# A nanobody against the helices and loops of gamma-glutamylcyclotransferase

A helical leucine stands out on this face of gamma-glutamylcyclotransferase from Planctomycetota, offering a greasy foothold between a serine and a glutamate. Our binder is a 112-residue nanobody that covers it and a neighboring stretch of loop and helix. Nothing here comes from a binding experiment: every structure and every effect is a prediction.

Target sequence: MKPLLAVYGLLRRGERLSGILRESRLLETTTLPGFDLYDLGDYPAAVPGTGGITVEVYELPGDSLLALLDEAEGVHEVPPLYRRERVGEWHLYLYARPLVGSPRIPSGDWLA

Starting nanobody: EVQLVESGGGLVQAGGSLRLSCVASGIMTDLDIMAWYRQPPGNERDWVATIYKSATAYADSVKGRFTVSRDNAKNTLYLQMNSLEPEDTATYYCWDYDRDIWGQGTLVTVSS

Computed backbone of the complex, before any changes:
Amino acid sequence: MKPLLAVYGLLRRGERLSGILRESRLLETTTLPGFDLYDLGDYPAAVPGTGGITVEVYELPGDSLLALLDEAEGVHEVPPLYRRERVGEWHLYLYARPLVGSPRIPSGDWLA
Amino acid sequence: EVQLVESGGGLVQAGGSLRLSCVASGIMTDLDIMAWYRQPPGNERDWVATIYKSATAYADSVKGRFTVSRDNAKNTLYLQMNSLEPEDTATYYCWDYDRDIWGQGTLVTVSS
């Protein structure tokens, strides 16, 4: 099975890292409940919460792209910048560092 | 203006190896998302490989046989192609995502 990835920030269509997903297939854009979105300036941070976040869900061409995305998201940094989690069938990158004074994005939508 | 120039293509027998180069006229850094694509005769361009920082991703058809790498000091992206098959016959292009530019291509012909 090809991996599924839900993205909410710089990997979204038109954003700085969207080219990484050029060969991935956009399946849907929807609201994922149970997460809050924060503005870190250069990129957003999603964490577990009571809100919803707007995500684009992509079918990736294979697992090697997921490894490249882990590098792009700083999964292997010490401490990790993001951690990759499963929400149902979807992979999702959640912010793994403290939210020091960062404002919440009430809409849950990085592009709104 | 920035240009990409591919080289290293040619005629090779099945089972052989080639190393393609893509030289950028501008500064190349680890933050550049770079890729190789190929266009078989009479067909659309197919994705081959992507590199970002030290992480790489490959199309299933080339995984284990091709290796993408780069040397930022030389502003050069490489594609090492081993165990070449006739199906690998194509014009190979390098692509710079951030600049949305393509090279002119280098022809690889794999004879049986």

Residues are numbered sequentially along each chain, without an antibody numbering scheme. The leucine is target L68, and the nanobody's CDR2 lies against it. CDR1 and CDR3 meet the target around G19 and I20, while framework residues reach target R22, E23 and P61. Each design is compared with the baseline, the best design up to that point.

## CDR2 and the helix around target L68

What does Y52->F/A55->G/Y97->Q do to the starting design? Binder Y52 rests against target L17, I20 and A72, A55 against L68 and E71, and Y97 covers G19 while hydrogen bonding to S18. The combination is predicted to weaken binding greatly. No reliable binding pose emerges, and the loss cannot be assigned to any one mutation.

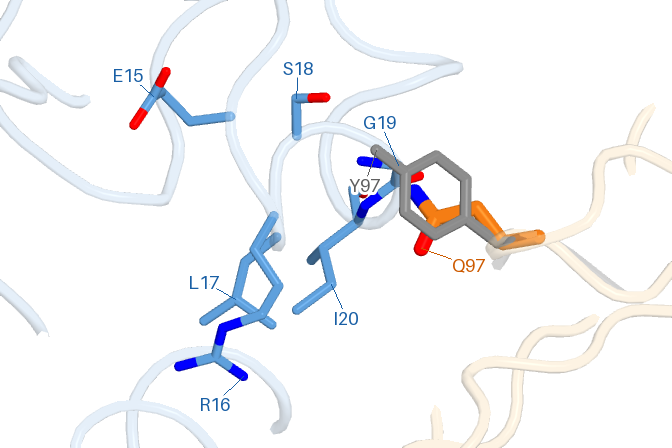
Y97->Q overlaid on the baseline pose near target S18 and G19, with the old side chain gray, the new one orange and target residues blue. Each close-up shows one of several predicted models, with close polar atoms joined by dashes; a bond that most other predictions lack is treated as absent in the text.

How does A55->T fare alone? The alanine's methyl group sits against target L68 and E71. This mutation is predicted to be severely damaging, and the complex loses its defined arrangement. Threonine branches right next to the backbone, which may be awkward so close to the helix.

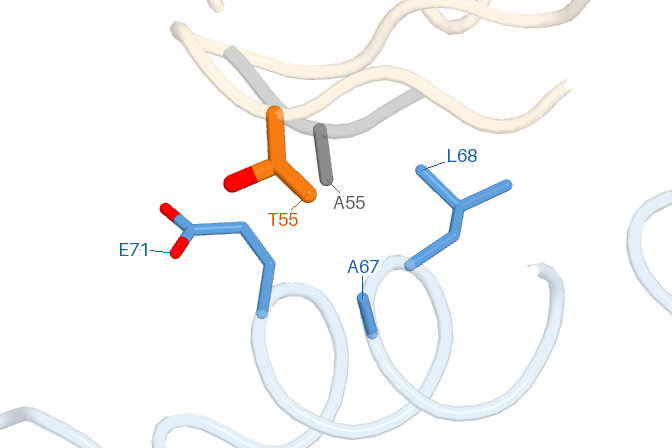
A55->T beside target A67, L68 and E71.

What about I33->L/S54->R/Y58->F? Binder I33 contacts target I20, S54 grazes E71, and Y58 makes a backbone hydrogen bond with S64. This design is predicted to improve binding and becomes the baseline. L33 reaches target G19 as well as I20, F58 keeps the backbone bond, and R54 finds no lasting partner in this model. Leucine's different branching may suit the surface better, though the mutations share the credit.

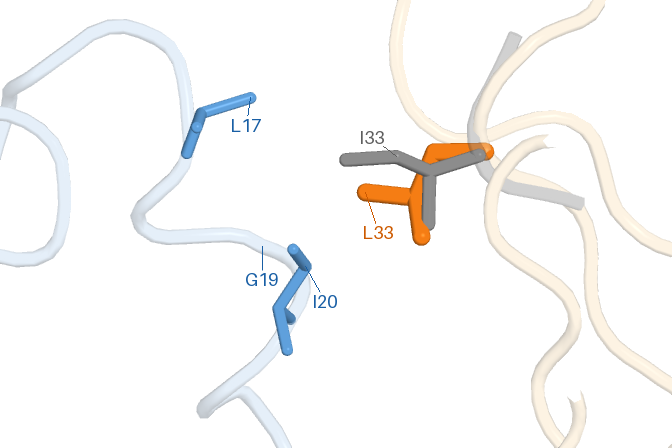
I33->L beside target L17, G19 and I20.

Does the methyl group removed by A55->G matter? It still leans on target L68 and E71. In this baseline, removing it is predicted to impair binding sharply, leaving no trustworthy pose. Glycine gives up a small hydrophobic contact and loosens the backbone, and either could be costly in this setting.

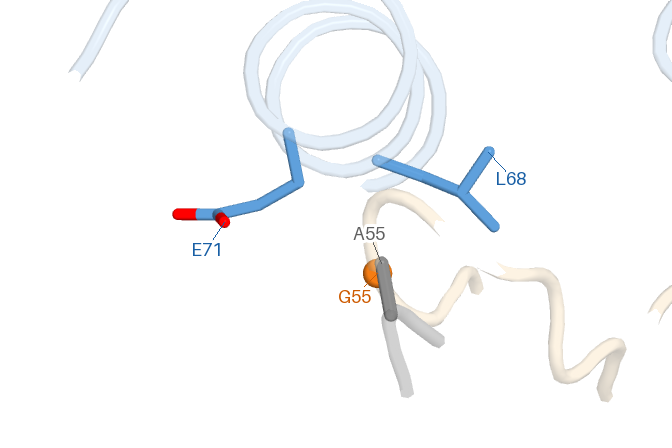
A55->G overlaid on the baseline pose beside target L68 and E71.

Farther along CDR2, what comes of T56->M/A57->W/F58->I? Binder T56 brushes target S64 and L68, A57 nestles among S64, L65 and L68, and F58 bonds to S64 through the backbone. The predicted result is much weaker binding, with no settled pose. Tryptophan in a space occupied by alanine is a plausible cause, but it is not tested alone.

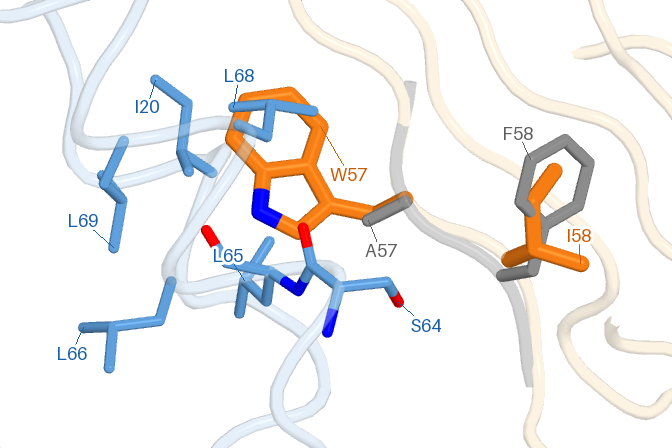
A57->W/F58->I overlaid on the baseline pose near target S64, L65 and L68.

## Contacts across target I20 and L68

How does the interface respond to L33->I/A55->L/F58->I? Binder L33 lies over target G19 and I20, A55 meets L68 and E71, and F58 holds its backbone bond to S64. The set is predicted to be highly damaging, and the nanobody cannot be placed with confidence. Since isoleucine at 33 is compatible with the starting pose, suspicion falls more on the other two mutations.

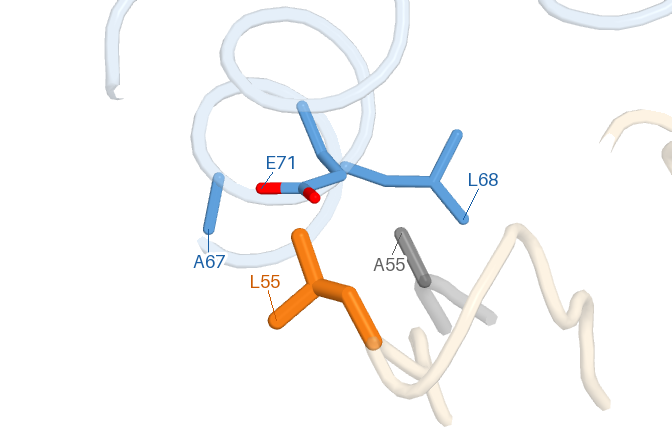
A55->L beside target A67, L68 and E71.

What follows from Y52->W/A55->P/T56->S? Binder Y52 now spans target L17, I20, L68 and A72, with A55 against L68 and E71 and T56 skimming S64 and L68. Binding is predicted to weaken drastically, and no dependable pose remains. A larger ring may not fit, or proline may distort the CDR2 turn.

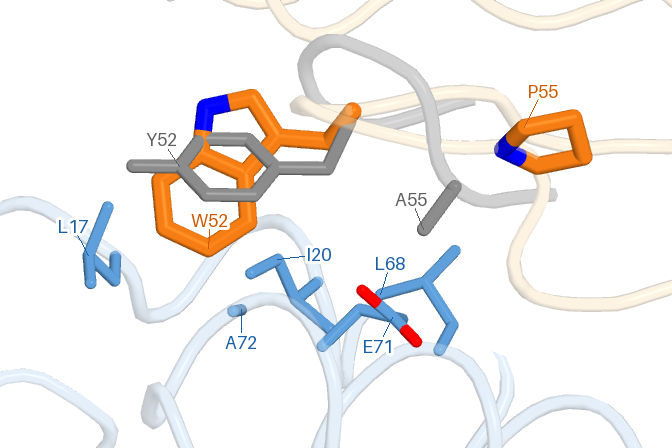
Y52->W/A55->P overlaid on the baseline pose among target L17, I20, L68, E71 and A72.

Where does A57->T/W95->V/Y97->S lead? Binder A57 contacts target S64, L65 and L68, W95 lies against R22, and Y97 engages S18 and G19. These mutations are predicted to impair binding heavily, leaving the pose uncertain. They add bulk against the helix while removing two CDR3 rings, including a tryptophan whose face is a natural partner for arginine. Their separate costs are unknown.

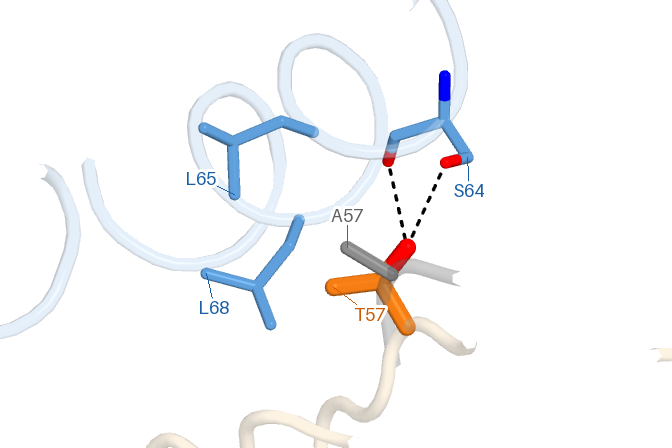
A57->T beside target S64, L65 and L68.

What is the effect of L33->F/Y52->F/A55->L? Binder L33 covers target G19 and I20, Y52 bridges L17 and I20 to L68 and A72, and A55 adjoins L68 and E71. The design is predicted to be very damaging, with no convincing complex. Every replacement is hydrophobic, which suggests that a greasy patch still demands the matching shape.

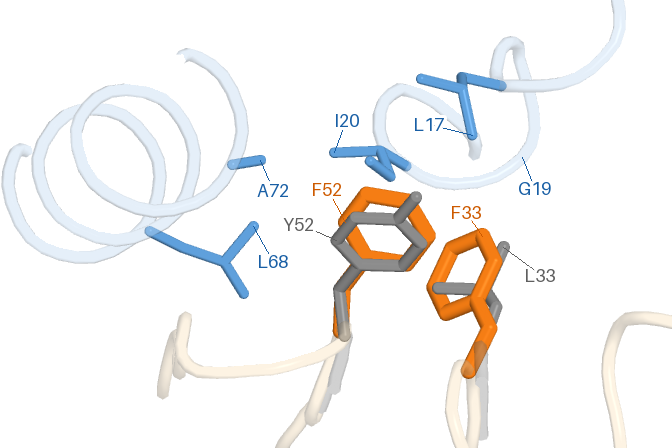
L33->F/Y52->F overlaid on the baseline pose near target L17, G19, I20, L68 and A72.

## Individual positions along CDR2

How much does T56->H change? The threonine has only glancing contact with target S64 and L68. The mutation is predicted to weaken binding substantially. Histidine makes the same faint contacts, so these do not explain the loss. An effect on the shape of CDR2 is possible.

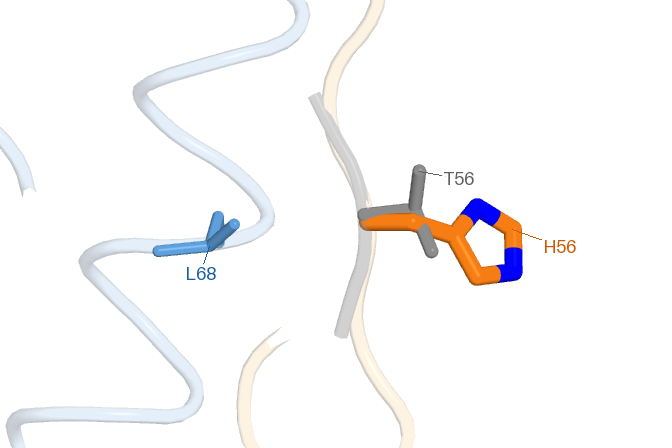
T56->H near target L68.

What happens with A57->F? The alanine is tucked against target S64, L65 and L68. Phenylalanine is predicted to be deeply damaging and yields no credible pose. Together with the designs carrying tryptophan and threonine here, this suggests there is little room beyond a methyl group.

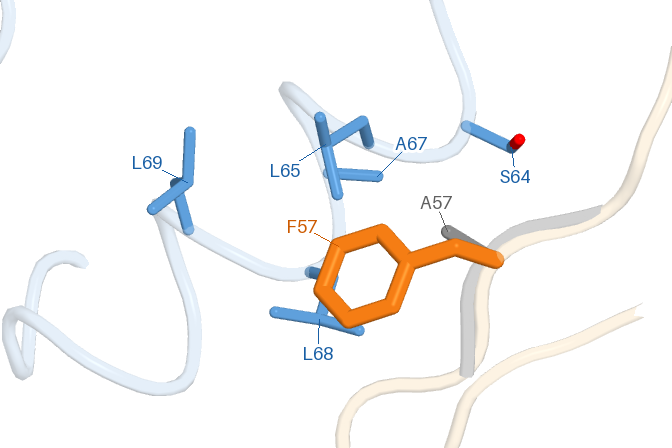
A57->F overlaid on the baseline pose beside target S64, L65, L68 and L69.

And Y52->M? The tyrosine ring lies among target L17, I20, L68 and A72. The swap is predicted to impair binding severely, and the pose becomes unreliable. A flexible chain probably cannot replace a flat ring here. Designs with phenylalanine or tryptophan also fare badly, though with other mutations present, so tyrosine's particular size and hydroxyl may both matter.

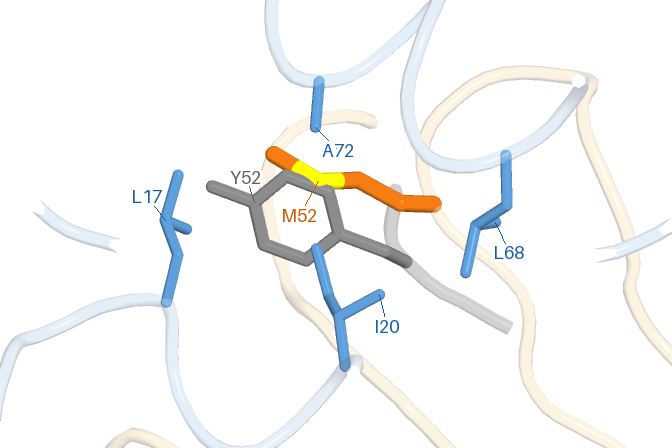
Y52->M among target L17, I20, L68 and A72.

## The rim at target G19 and E71

What does Y97->N do in CDR3? The tyrosine hydrogen bonds to target S18 and rests on G19. The mutation is predicted to strengthen binding, and it joins the baseline. Asparagine only brushes G19 in this model, so the contacts do not account for the gain. A short polar side chain may simply sit more easily beside the target's loop.

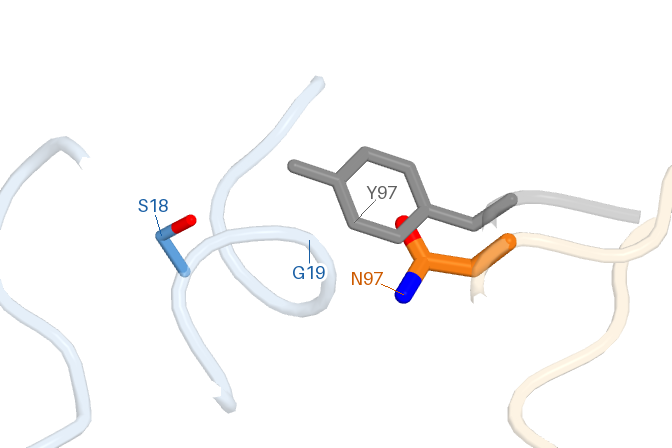
Y97->N beside target S18 and G19.

How does L31->D/K53->R/R54->S compare? Binder L31 has no persistent target contact and K53 leans on target E71, while R54 forms a salt bridge with E71 in the new baseline. The trio is predicted to impair binding. R53 keeps its contact, S54 only grazes E71, and D31 stays clear of the target. The lost charge pair is one candidate cause, but the mutations are not separated.

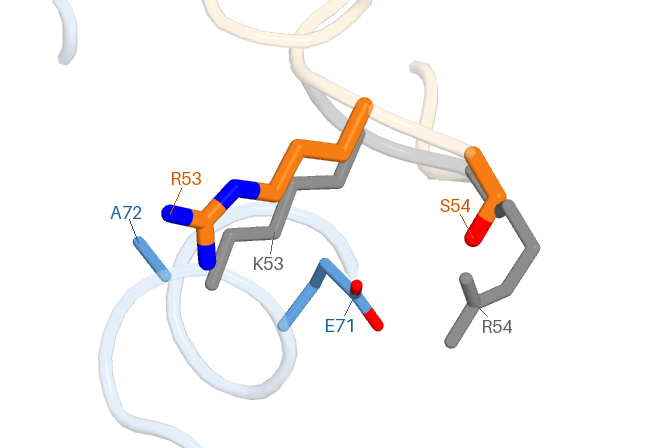
K53->R/R54->S near target E71 and A72.

What does R54->Y reveal about that salt bridge to target E71? The mutation is predicted to be tolerated, with essentially no change, and the baseline keeps arginine. Tyrosine makes only slight contact with E71. The charge pair therefore looks dispensable, which also makes it a less convincing explanation for the previous result.

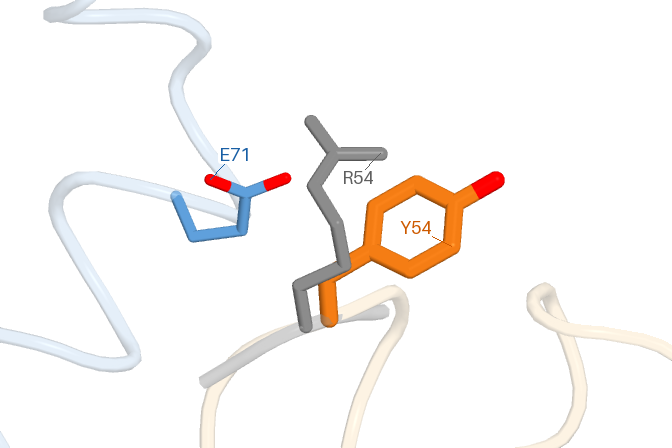
R54->Y beside target E71.

## The CDR2 turn and the CDR3 edge

What do A55->G/T56->V/R99->E do together? Binder A55 sits against target L68 and E71, T56 skims S64 and L68, and R99 has no regular partner on the target. The combination is predicted to be advantageous and becomes the baseline.

G55 and V56 touch the helix only lightly, and E99 makes no lasting contact. Elsewhere, binder Y52 regains a contact with target I20, W102 settles against R22, and K53 leaves E71. Glycine alone is predicted to be damaging in an earlier baseline, so its effect appears to depend on context. Valine favors extended backbones and might steady the neighboring glycine, but R99->E or the inherited N97 could also be involved.

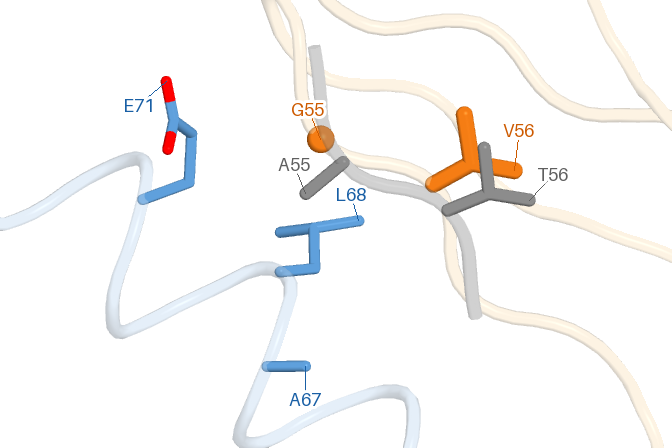
A55->G/T56->V near target A67, L68 and E71.

What becomes of the complex with Y52->T/R54->P/G55->Q? Binder Y52 contacts target L17, I20, L68 and A72, R54 pairs with E71, and G55 lies lightly against L68 and E71. Binding is predicted to weaken markedly, and no clear pose is found. Losing the ring, constraining the turn and enlarging position 55 could each contribute.

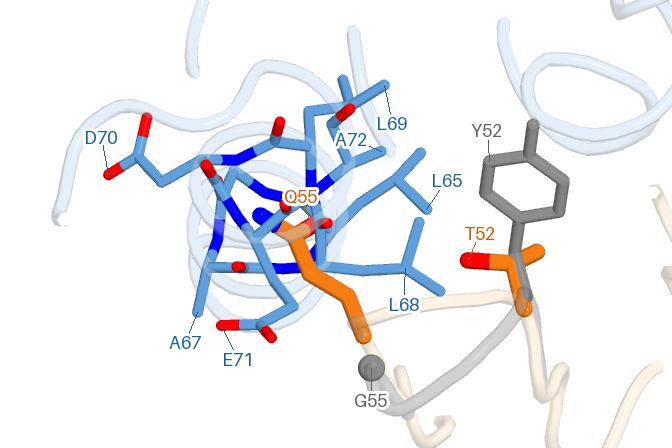
Y52->T/G55->Q overlaid on the baseline pose along the target helix carrying L68, E71 and A72.

How does L33->W/R54->K/N97->R play out? Binder L33 covers target G19 and I20, R54 pairs with E71, and N97 now hydrogen bonds to the backbone of R16. The set is predicted to be strongly damaging, with no secure pose. Lysine preserves the charge at a position that accepts even tyrosine, so crowding by tryptophan or arginine seems the likelier cause.

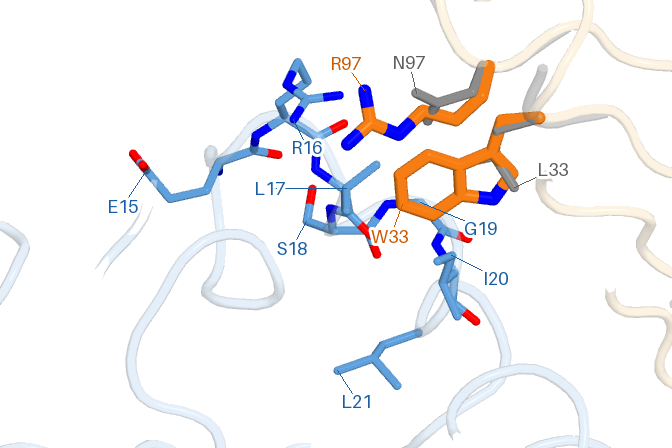
L33->W/N97->R overlaid on the baseline pose near target R16, S18, G19 and I20.

## What this target wants

The best design overall carries I33->L/S54->R/A55->G/T56->V/Y58->F/Y97->N/R99->E. Its interface is modelled with confidence, and it is predicted to bind far better than the starting nanobody.

Final nanobody: EVQLVESGGGLVQAGGSLRLSCVASGIMTDLDLMAWYRQPPGNERDWVATIYKRGVAFADSVKGRFTVSRDNAKNTLYLQMNSLEPEDTATYYCWDNDEDIWGQGTLVTVSS

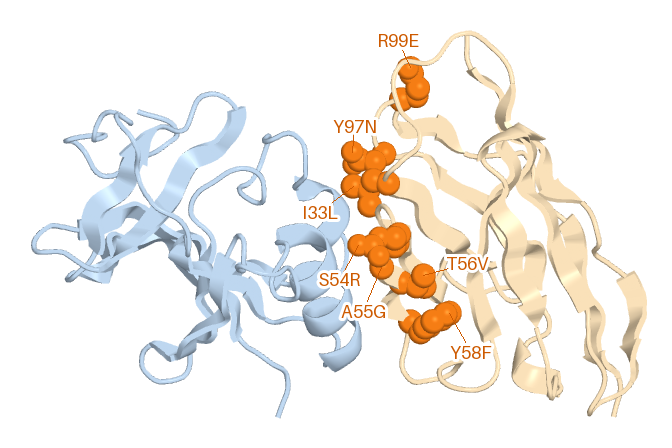
The final complex, with the target pale blue, the nanobody pale orange and side chains that differ from the start shown as orange spheres.

The predictions favor a close-fitting CDR2. Binder position 52 wants tyrosine across target L17, I20, L68 and A72, and position 57 wants alanine against S64, L65 and L68. Position 55 should stay small: alanine, or glycine in the company it has in the final design. Threonine or valine serves at 56, and phenylalanine or tyrosine at 58 preserves the backbone bond to target S64.

Around the edges, the predictions favor a medium aliphatic side chain at binder 33 over target G19 and I20, and asparagine at 97 near the R16 backbone. Position 54 accepts arginine or tyrosine. Binder Y37, W47, T50, W95 and W102 complete the interface at target R22, E23, P61 and L68, though none is tested alone.

The predictions argue against replacing binder Y52, enlarging 55 or 57, or putting histidine at 56. Large rings at 33 and proline in the CDR2 turn also look risky, although that evidence comes only from combined mutations.